Student: How does a small helical binder grip a surface where nonpolar side chains lie among aspartates and exposed backbone groups? The target is the multimeric flavodoxin WrbA from Flavobacteriaceae, possibly just one domain of it.

Target sequence: MGNQEIENKKVIIVGSSRNNGNTTMIVDAIASQYDFDVVNLNNYQISYYDYESKNKEDDFLPLIKSIIEKYDTLVFATPVYWYSMSGVMKVFFDRLSDLIRIEKETGRLFRGKKVAVLSNSHDNEIDFDFYIPFRKSAEYLGMEYLGDKHFNADQFATIDKIELAFI

Starting minibinder, 82 residues: SPGQELRDAEELASMRIFFENFVESEKARVEKFSEEDRQKVNAAKDRAAAYFETGTDLQEGKALFQEHLALIAAARERLRAQ

Modelled complex:
């Protein structure tokens, strides 16, 4: 029996300011170890949410439709900037409003999918409040929130002991 | 500065441990790559491992580890396409 092509159902969506920073390095290692695909938001032209949808032809809609079609589990990976997700990640989340206003059928396809969050900073811990926007957004979209994990990006040795079985 | 050099050395030492554990965890997957990809991946692994033995520049250690990761990601993608 030959190897059957296995569709990868899990993706890490990376929202960092750089493609070669600590967040990206950590994500690439985790993706290899746990067999995730990686989508780096820096590779896409996604502009701020526009109430008049003047940017509906940028990369957001094709990207989010592809993610929804291919993956059952979405892992958001972001550094902590000013106690919150990165600006790149925040823009991505703001653009989810397009799926409520002009692409409702696509937005409904989130129902039943799973979500987790990976965060990193220079601290070993983070306030649980950091994750509330992710959890609330997942709930609104009908997704199952699997959990979250924080990493100190300066302490790579502790990263090798992470347990991602909850994903 | 001396303070920054100490912090860089600590981070580099921590990164070495992570790298070693990562290499061990990926050993079986690397054996499944094509001969060409195995050779590229192992060469990058050996360069990073050699650097972690004596190197002191954090950014160079990061770059070598990132090169290894990139080659593994490319090899994984080729394996899936077969």
């Amino acid at each position: 029996m030959g190897n059957q092509e296995i569709e990868n159902k899990k993706v890490i969506i990376v929202g960092s300011s750089r493609n070669n920073g600590n967040t990206t390095m950590i994500v690439d290692a985790i993706a290899s170890q746990y067999d995730f695909d990686v989508v780096n938001l820096n590779n896409y032209q996604i502009s701020y949410y526009d109430y008049e949808s003047k940017n509906k032809e940028d990369d957001f809609l094709p990207l989010i439709k592809s993610i929804i079609e291919k993956y059952d589990t979405l892992v958001f990976a972001t550094p902590v900037y000013w106690y919150s997700m990165s600006g790149v990640m925040k823009v991505f989340f703001d653009r989810l409003s397009d799926l409520i206003r002009i692409e409702k059928e696509t937005g409904r396809l989130f129902r039943g999918k799973k979500v987790a969050v990976l965060s990193n900073s220079h601290d070993n811990e983070i306030d649980f409040d950091f994750y509330i926007p992710f959890r609330k957004s997942a709930e609104y979209l009908g997704m199952e929130y699997l959990g979250d994990k924080h990493f100190n990006a300066d302490q790579f040795a502790t990263i090798d002991k992470i347990e991602l079985a909850f994903i | 500065s001396p303070g920054q050099e100490l912090r860089d050395a600590e981070e580099l030492a921590s990164m070495r441990i992570f790298f070693e554990n990562f290499v061990e965890s990926e050993k079986a997957r690397v054996e499944k790559f094509s001969e060409e990809d195995r050779q590229k991946v192992n060469a990058a692994k050996d360069r990073a491992a050699a650097y972690f033995e004596t190197g002191t520049d954090l950014q160079e250690g990061k770059a070598l580890f990132q090169e290894h990761l990139a080659l593994i990601a490319a090899a994984r993608e080729r394996l899936r396409a077969q």

Tutor: It has to cover the nonpolar parts while giving the polar groups partners in place of water. The site includes a target helix carrying M25, A29, S32 and Q33, the acidic D35 and D37 just beyond it, and a loop carrying D154, F156 and A157. The binder meets these with helices 1 and 3. Every structure and outcome here is computed, not measured.

Student: The starting design is our template until a variant beats it. What happens in round 1, with F22W/E26D?

Tutor: It underperforms in silico by a wide margin. On binder helix 1, F22 rests against target A29, S32 and Q33, while E26 hydrogen-bonds to target S32. The variant has no reliable predicted placement. Tryptophan may be too bulky or aspartate too short, but the pair cannot tell us which.

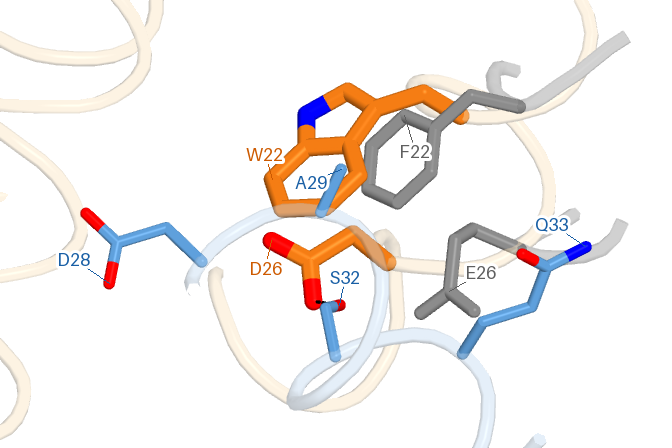
F22W/E26D near target D28, A29, S32 and Q33, with old side chains gray, new ones orange and target residues blue. Throughout, dashed lines are the polar contacts of just the one model drawn; the description keeps to bonds found in a majority of the models.

Student: How about N21I/R76L in round 2?

Tutor: It is far inferior by the score. Binder N21 hydrogen-bonds to target D160, and R76, on helix 3, forms a salt bridge with target D35. Hydrocarbon side chains can do neither, which may be why no dependable complex emerges.

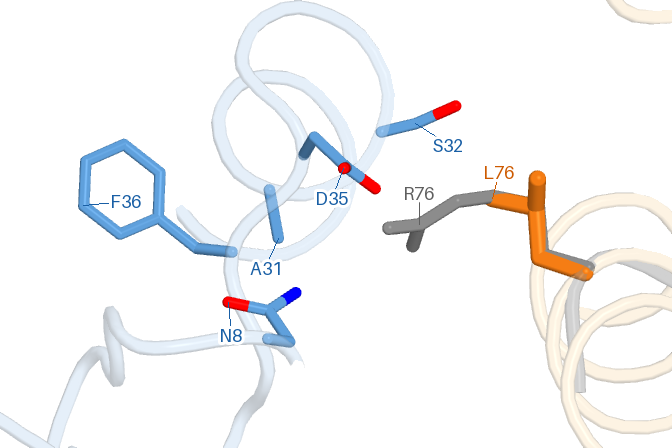
R76L laid onto the template's pose, near target A31, S32 and D35.

Student: Round 3 brings in two lysines, E26K/R80K.

Tutor: The pair underperforms heavily in silico, and its position on the target is uncertain. E26K reverses the charge beside target S32. R80K keeps its charge but loses the broad guanidinium group that bridges from helix 3 to target D35 and D37. Either could be responsible.

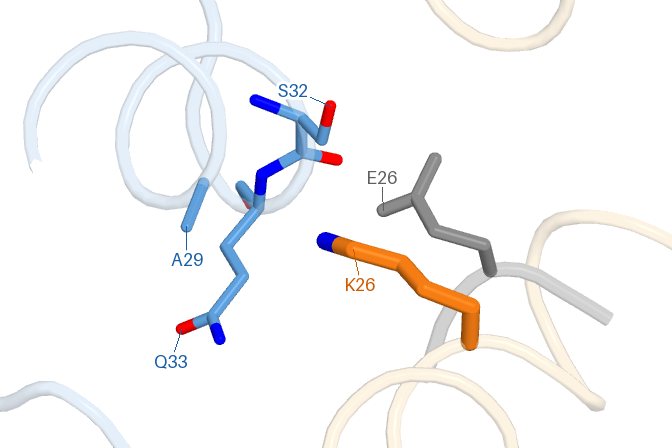
E26K beside target A29, S32 and Q33.

Student: What does K62Q do in round 4?

Tutor: It is inferior by the score, though less drastically. Glutamine keeps the hydrogen bond from this helix 3 position to target N22. The losses are on helix 1, where binder S14 and I17 lose contacts with target A157, and binder N21 stops leaning on target D160. The local contact does not explain that.

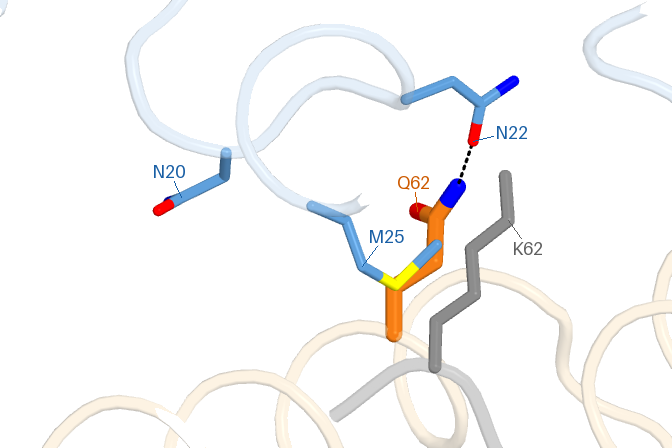
K62Q with target N20, N22 and M25.

Student: And R29L in round 5?

Tutor: It underperforms badly in silico. Binder R29, on helix 1, donates a hydrogen bond to the backbone of target S32. Leucine's side chain has no donor, and the variant cannot be placed with confidence, suggesting that this polar contact helps position the helix.

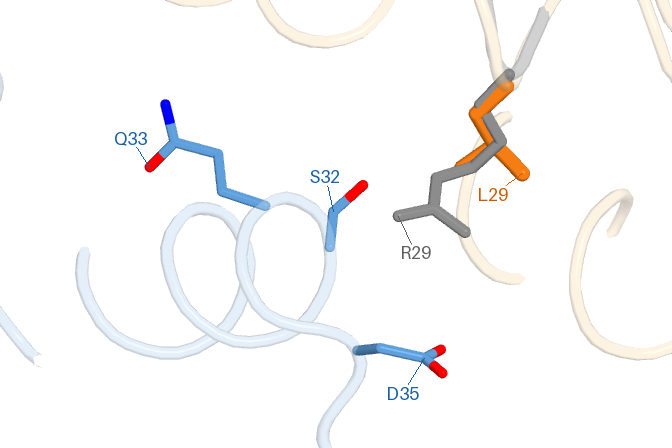
R29L laid onto the template's pose, near target S32, Q33 and D35.

Student: Round 6 is L69Y/R80H, both on helix 3.

Tutor: By the score it is greatly inferior, with no trustworthy arrangement. Binder L69 lies against target D28 and A29, where tyrosine may not fit. Histidine at binder position 80 is shorter than arginine and mostly neutral, so probably a poorer partner for target D35 and D37. The two effects are not separated.

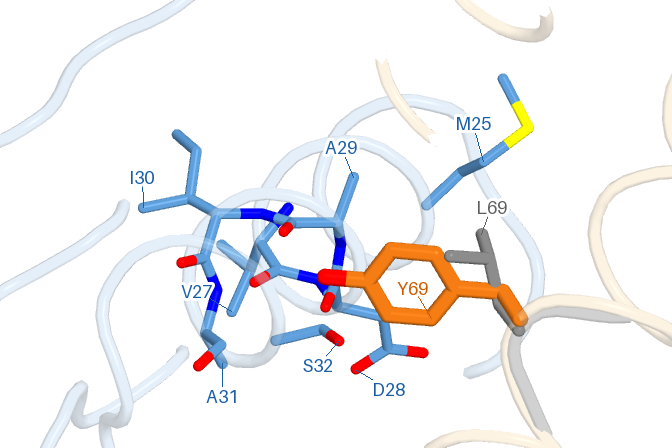
L69Y laid onto the template's pose, near target M25, D28 and A29.

Student: What comes of E11Y in round 7?

Tutor: It strongly underperforms in silico. Binder E11, on helix 1, touches target F156 and sits near the like charge of target D154. Removing that repulsion sounds helpful, yet tyrosine gives no convincing complex. Its ring may suit the space poorly, though the contacts do not settle it.

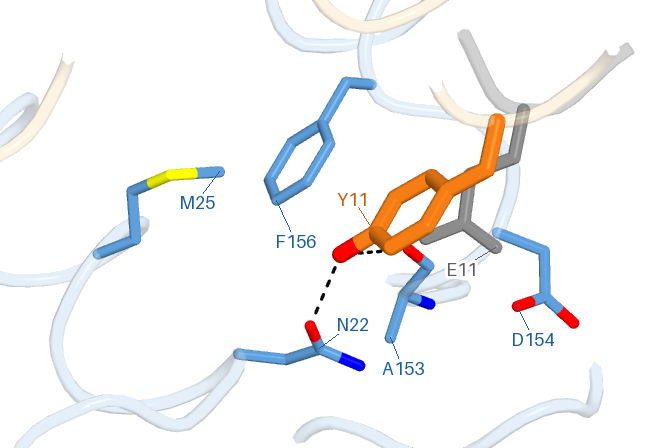
E11Y with target M25, D154 and F156.

Student: Round 8 tries F22Q alone.

Tutor: That is much inferior by the score, and the binding geometry is unresolved. Glutamine puts a flexible polar amide where a flat ring covers target A29, S32 and Q33. Since this is a single edit, it suggests that the nonpolar cover matters.

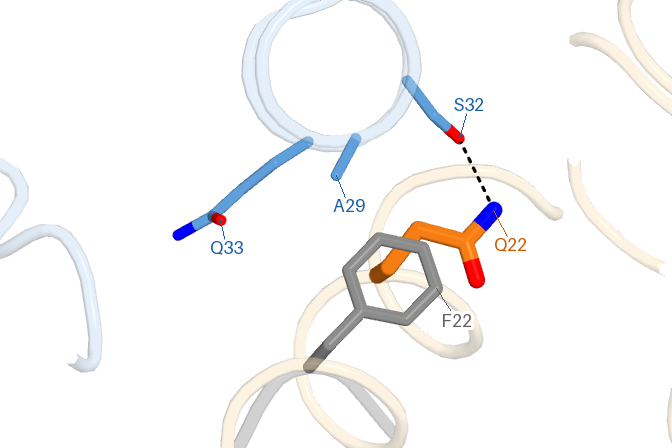
F22Q facing target A29, S32 and Q33.

Student: How does E11D fare in round 9?

Tutor: It underperforms severely in silico, again without a reliable placement. Aspartate keeps the charge near target D154, but has less reach toward target F156 and is less comfortable in a helix. Given tyrosine's result too, glutamate's length or helix preference may count for more than its charge.

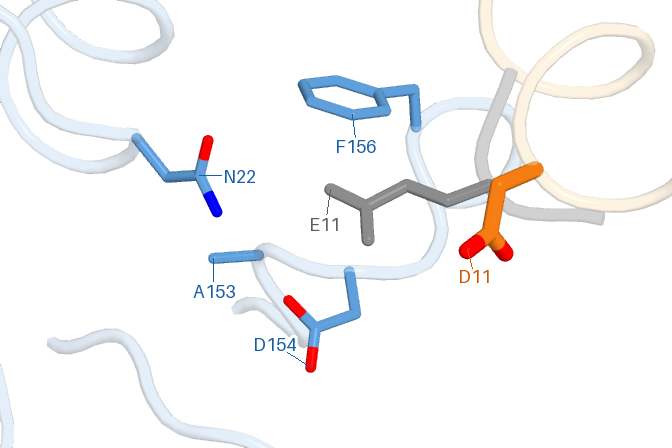
E11D near target A153, D154 and F156.

Student: What about I72K/R80E in round 10?

Tutor: It is far inferior by the score, with no well-defined complex. Binder I72, on helix 3, only grazes target S32, and lysine adds a charge there. R80E points an acid at target D35 and D37. Repulsion is a plausible cause, but I72K may contribute.

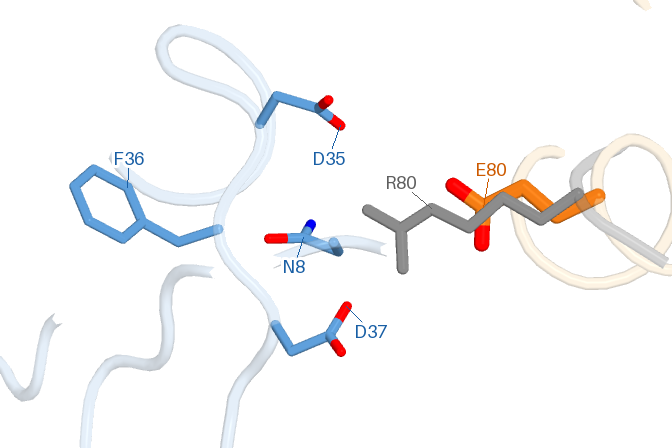
R80E laid onto the template's pose, near target N8, D35 and D37.

Student: Round 11 combines F22T/R76H.

Tutor: In silico it underperforms by a long way, and its docking is uncertain. Threonine offers little surface to target A29, S32 and Q33, and histidine is unlikely to keep the salt bridge to target D35. Both losses could matter.

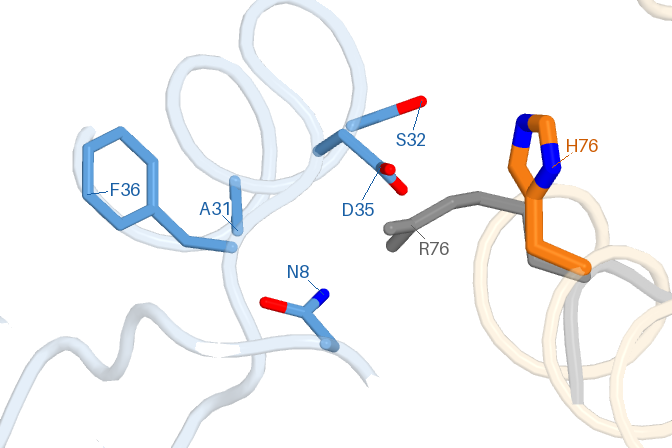
R76H laid onto the template's pose, near target S32, D35 and F36.

Student: And F18W/R29T in round 12?

Tutor: It is greatly inferior by the score and has no dependable placement. Binder F18, on helix 1, spans target A29 in the helix and F156, I159 and D160 near the chain's end. Tryptophan may crowd that junction, while threonine probably cannot reach the target S32 backbone as arginine does.

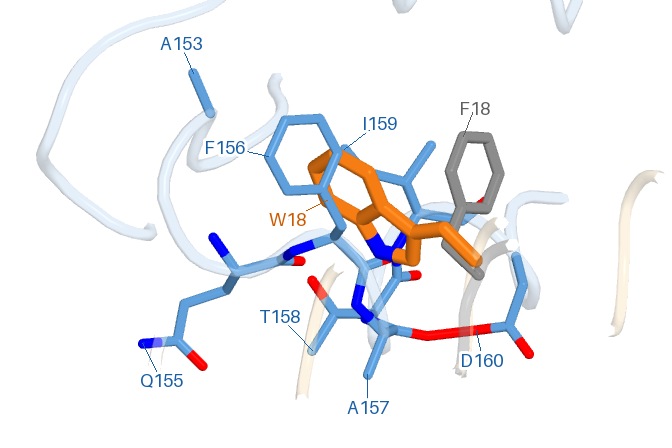
F18W laid onto the template's pose, near target F156, A157, I159 and D160.

Student: What happens with M15L/R29K in round 13?

Tutor: It outperforms the template in silico, so both edits are carried forward. On helix 1, L15 keeps methionine's contact with target F156. Binder K29 hydrogen-bonds to the backbone of target Q33 as well as S32, and binder R76 gains a bond to the target A31 backbone. Lysine's ammonium group may suit the exposed carbonyls at the end of the target helix, but neither edit can take the credit alone.

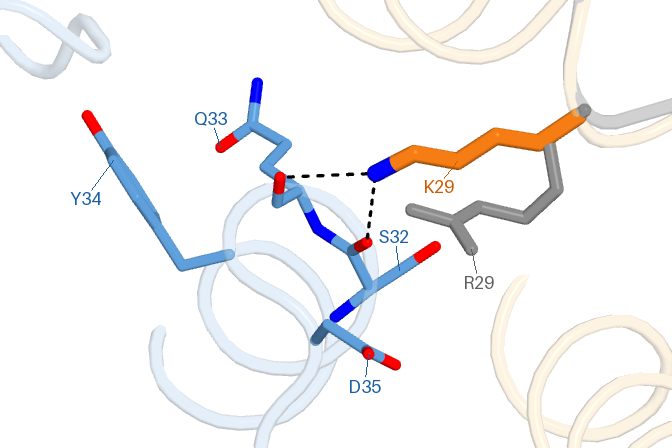
R29K with target S32, Q33, Y34 and D35.

Student: Round 14 puts F18S/F22L on that new template.

Tutor: It underperforms sharply in silico. Binder F18 contacts target A29, F156 and I159, while binder F22 covers target A29 and S32. With both rings gone, no credible complex is predicted, probably because much of the central nonpolar surface goes with them.

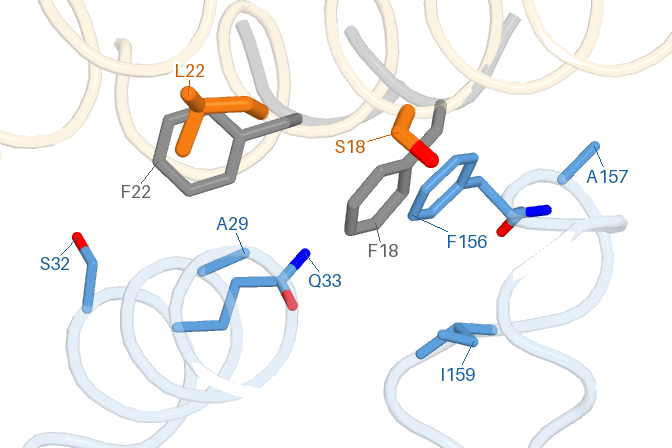
F18S/F22L laid onto the template's pose, near target A29, S32, F156 and I159.

Student: What does K27R do in round 15?

Tutor: It is about level by the score, so the template stays. Neither side chain at this helix 1 position makes lasting contact with the target, and the charge is unchanged.

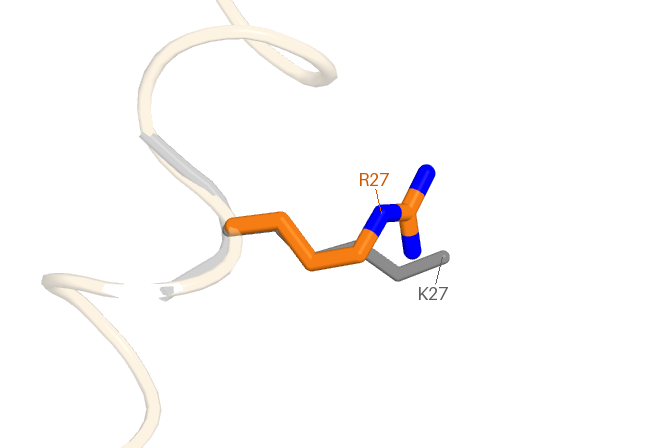
K27R, with no target residue close enough to be drawn.

Student: And L79K in round 16?

Tutor: It roughly ties in silico and is not kept. Although this helix 3 position neighbors binder R80, neither leucine nor lysine steadily engages the target, which probably explains why a new charge is tolerated.

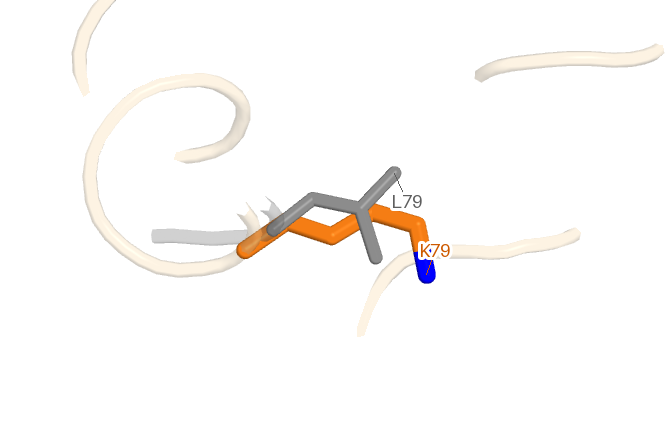
L79K, with no target residue within drawing range.

Student: How does L69F do in round 17?

Tutor: It is much inferior by the score. Binder L69 fits against target M25, D28 and A29, whereas the phenylalanine variant has no reliable placement. Both are nonpolar, so shape is the likely issue. That also fits the earlier pair containing L69Y.

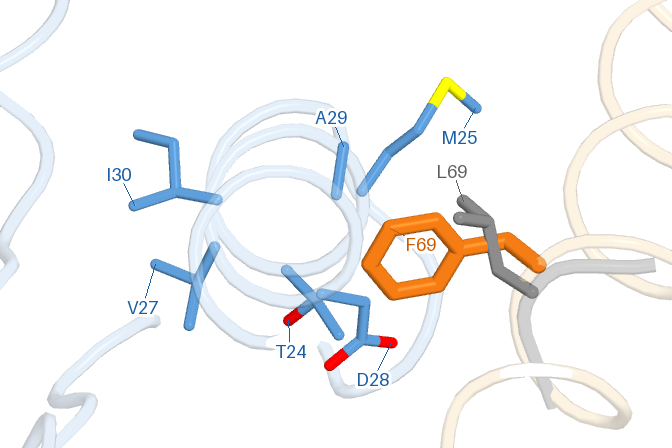
L69F laid onto the template's pose, near target M25, D28 and A29.

Student: What about E26M in round 18?

Tutor: It is superior by the score and joins the template. Methionine gives up glutamate's hydrogen bond to target S32 and lies across both S32 and Q33, where a flexible, uncharged chain may be easier to bury. Binder F18 also gains contact with target I26 and A157, and binder S14 trades a backbone bond at target A157 for one at D154. Binder E11 and L15 lose touch with target F156, so the gain may reflect a broader resettling of helix 1.

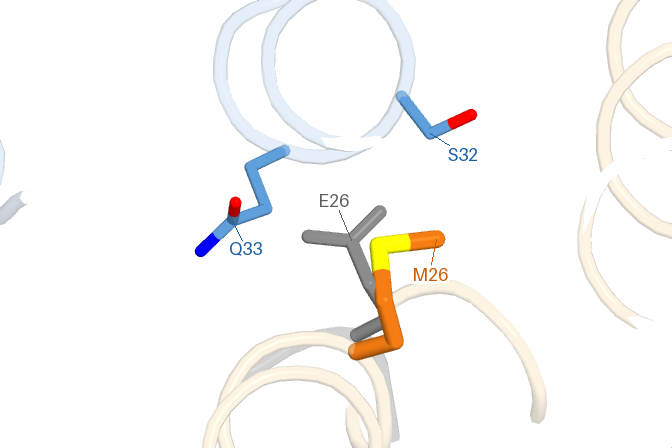
E26M against target S32 and Q33.

Student: Which design comes out best overall?

Tutor: The one carrying M15L/E26M/R29K. It far outperforms the start in silico, and its interface is predicted with confidence.

Final sequence: SPGQELRDAEELASLRIFFENFVESMKAKVEKFSEEDRQKVNAAKDRAAAYFETGTDLQEGKALFQEHLALIAAARERLRAQ

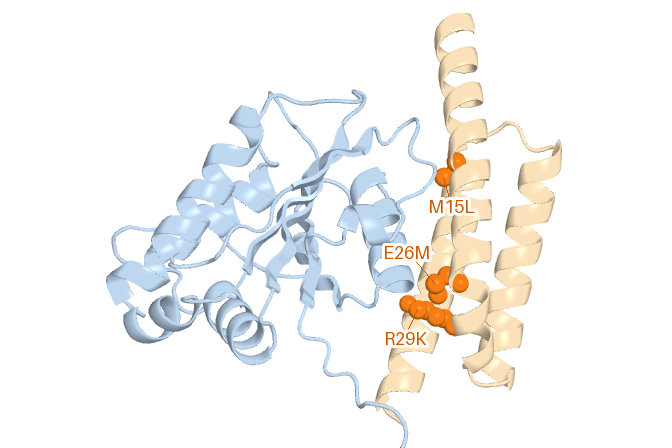
The whole final complex, with the target pale blue, the binder pale orange and side chains that differ from the start as orange spheres.

Student: So what does this target want from a binder?

Tutor: The predictions favor a closely fitted nonpolar center. Binder F18 links target I26 and A29 with F156 and A157, while binder F22 and M26 cover target S32 and Q33. Binder L15, F65 and L69 gather around target M25.

Around that center, they favor long, positively charged hydrogen-bond donors: binder K29 for the backbone of target S32 and Q33, K62 for target N22, R76 for target D35, and R80 for target D37. The case for those arginines is less direct, since they change only in paired edits. Binder S14 and N21 add hydrogen bonds to the backbone of the target loop.

For predicted binding, avoid a polar replacement for binder F22, an aromatic ring at 69, or a side chain at 29 that cannot reach and bond to the target backbone. Glutamate at binder position 11 is favored over tyrosine and aspartate despite the nearby target acid, so an apparent charge clash is not reason enough to replace it.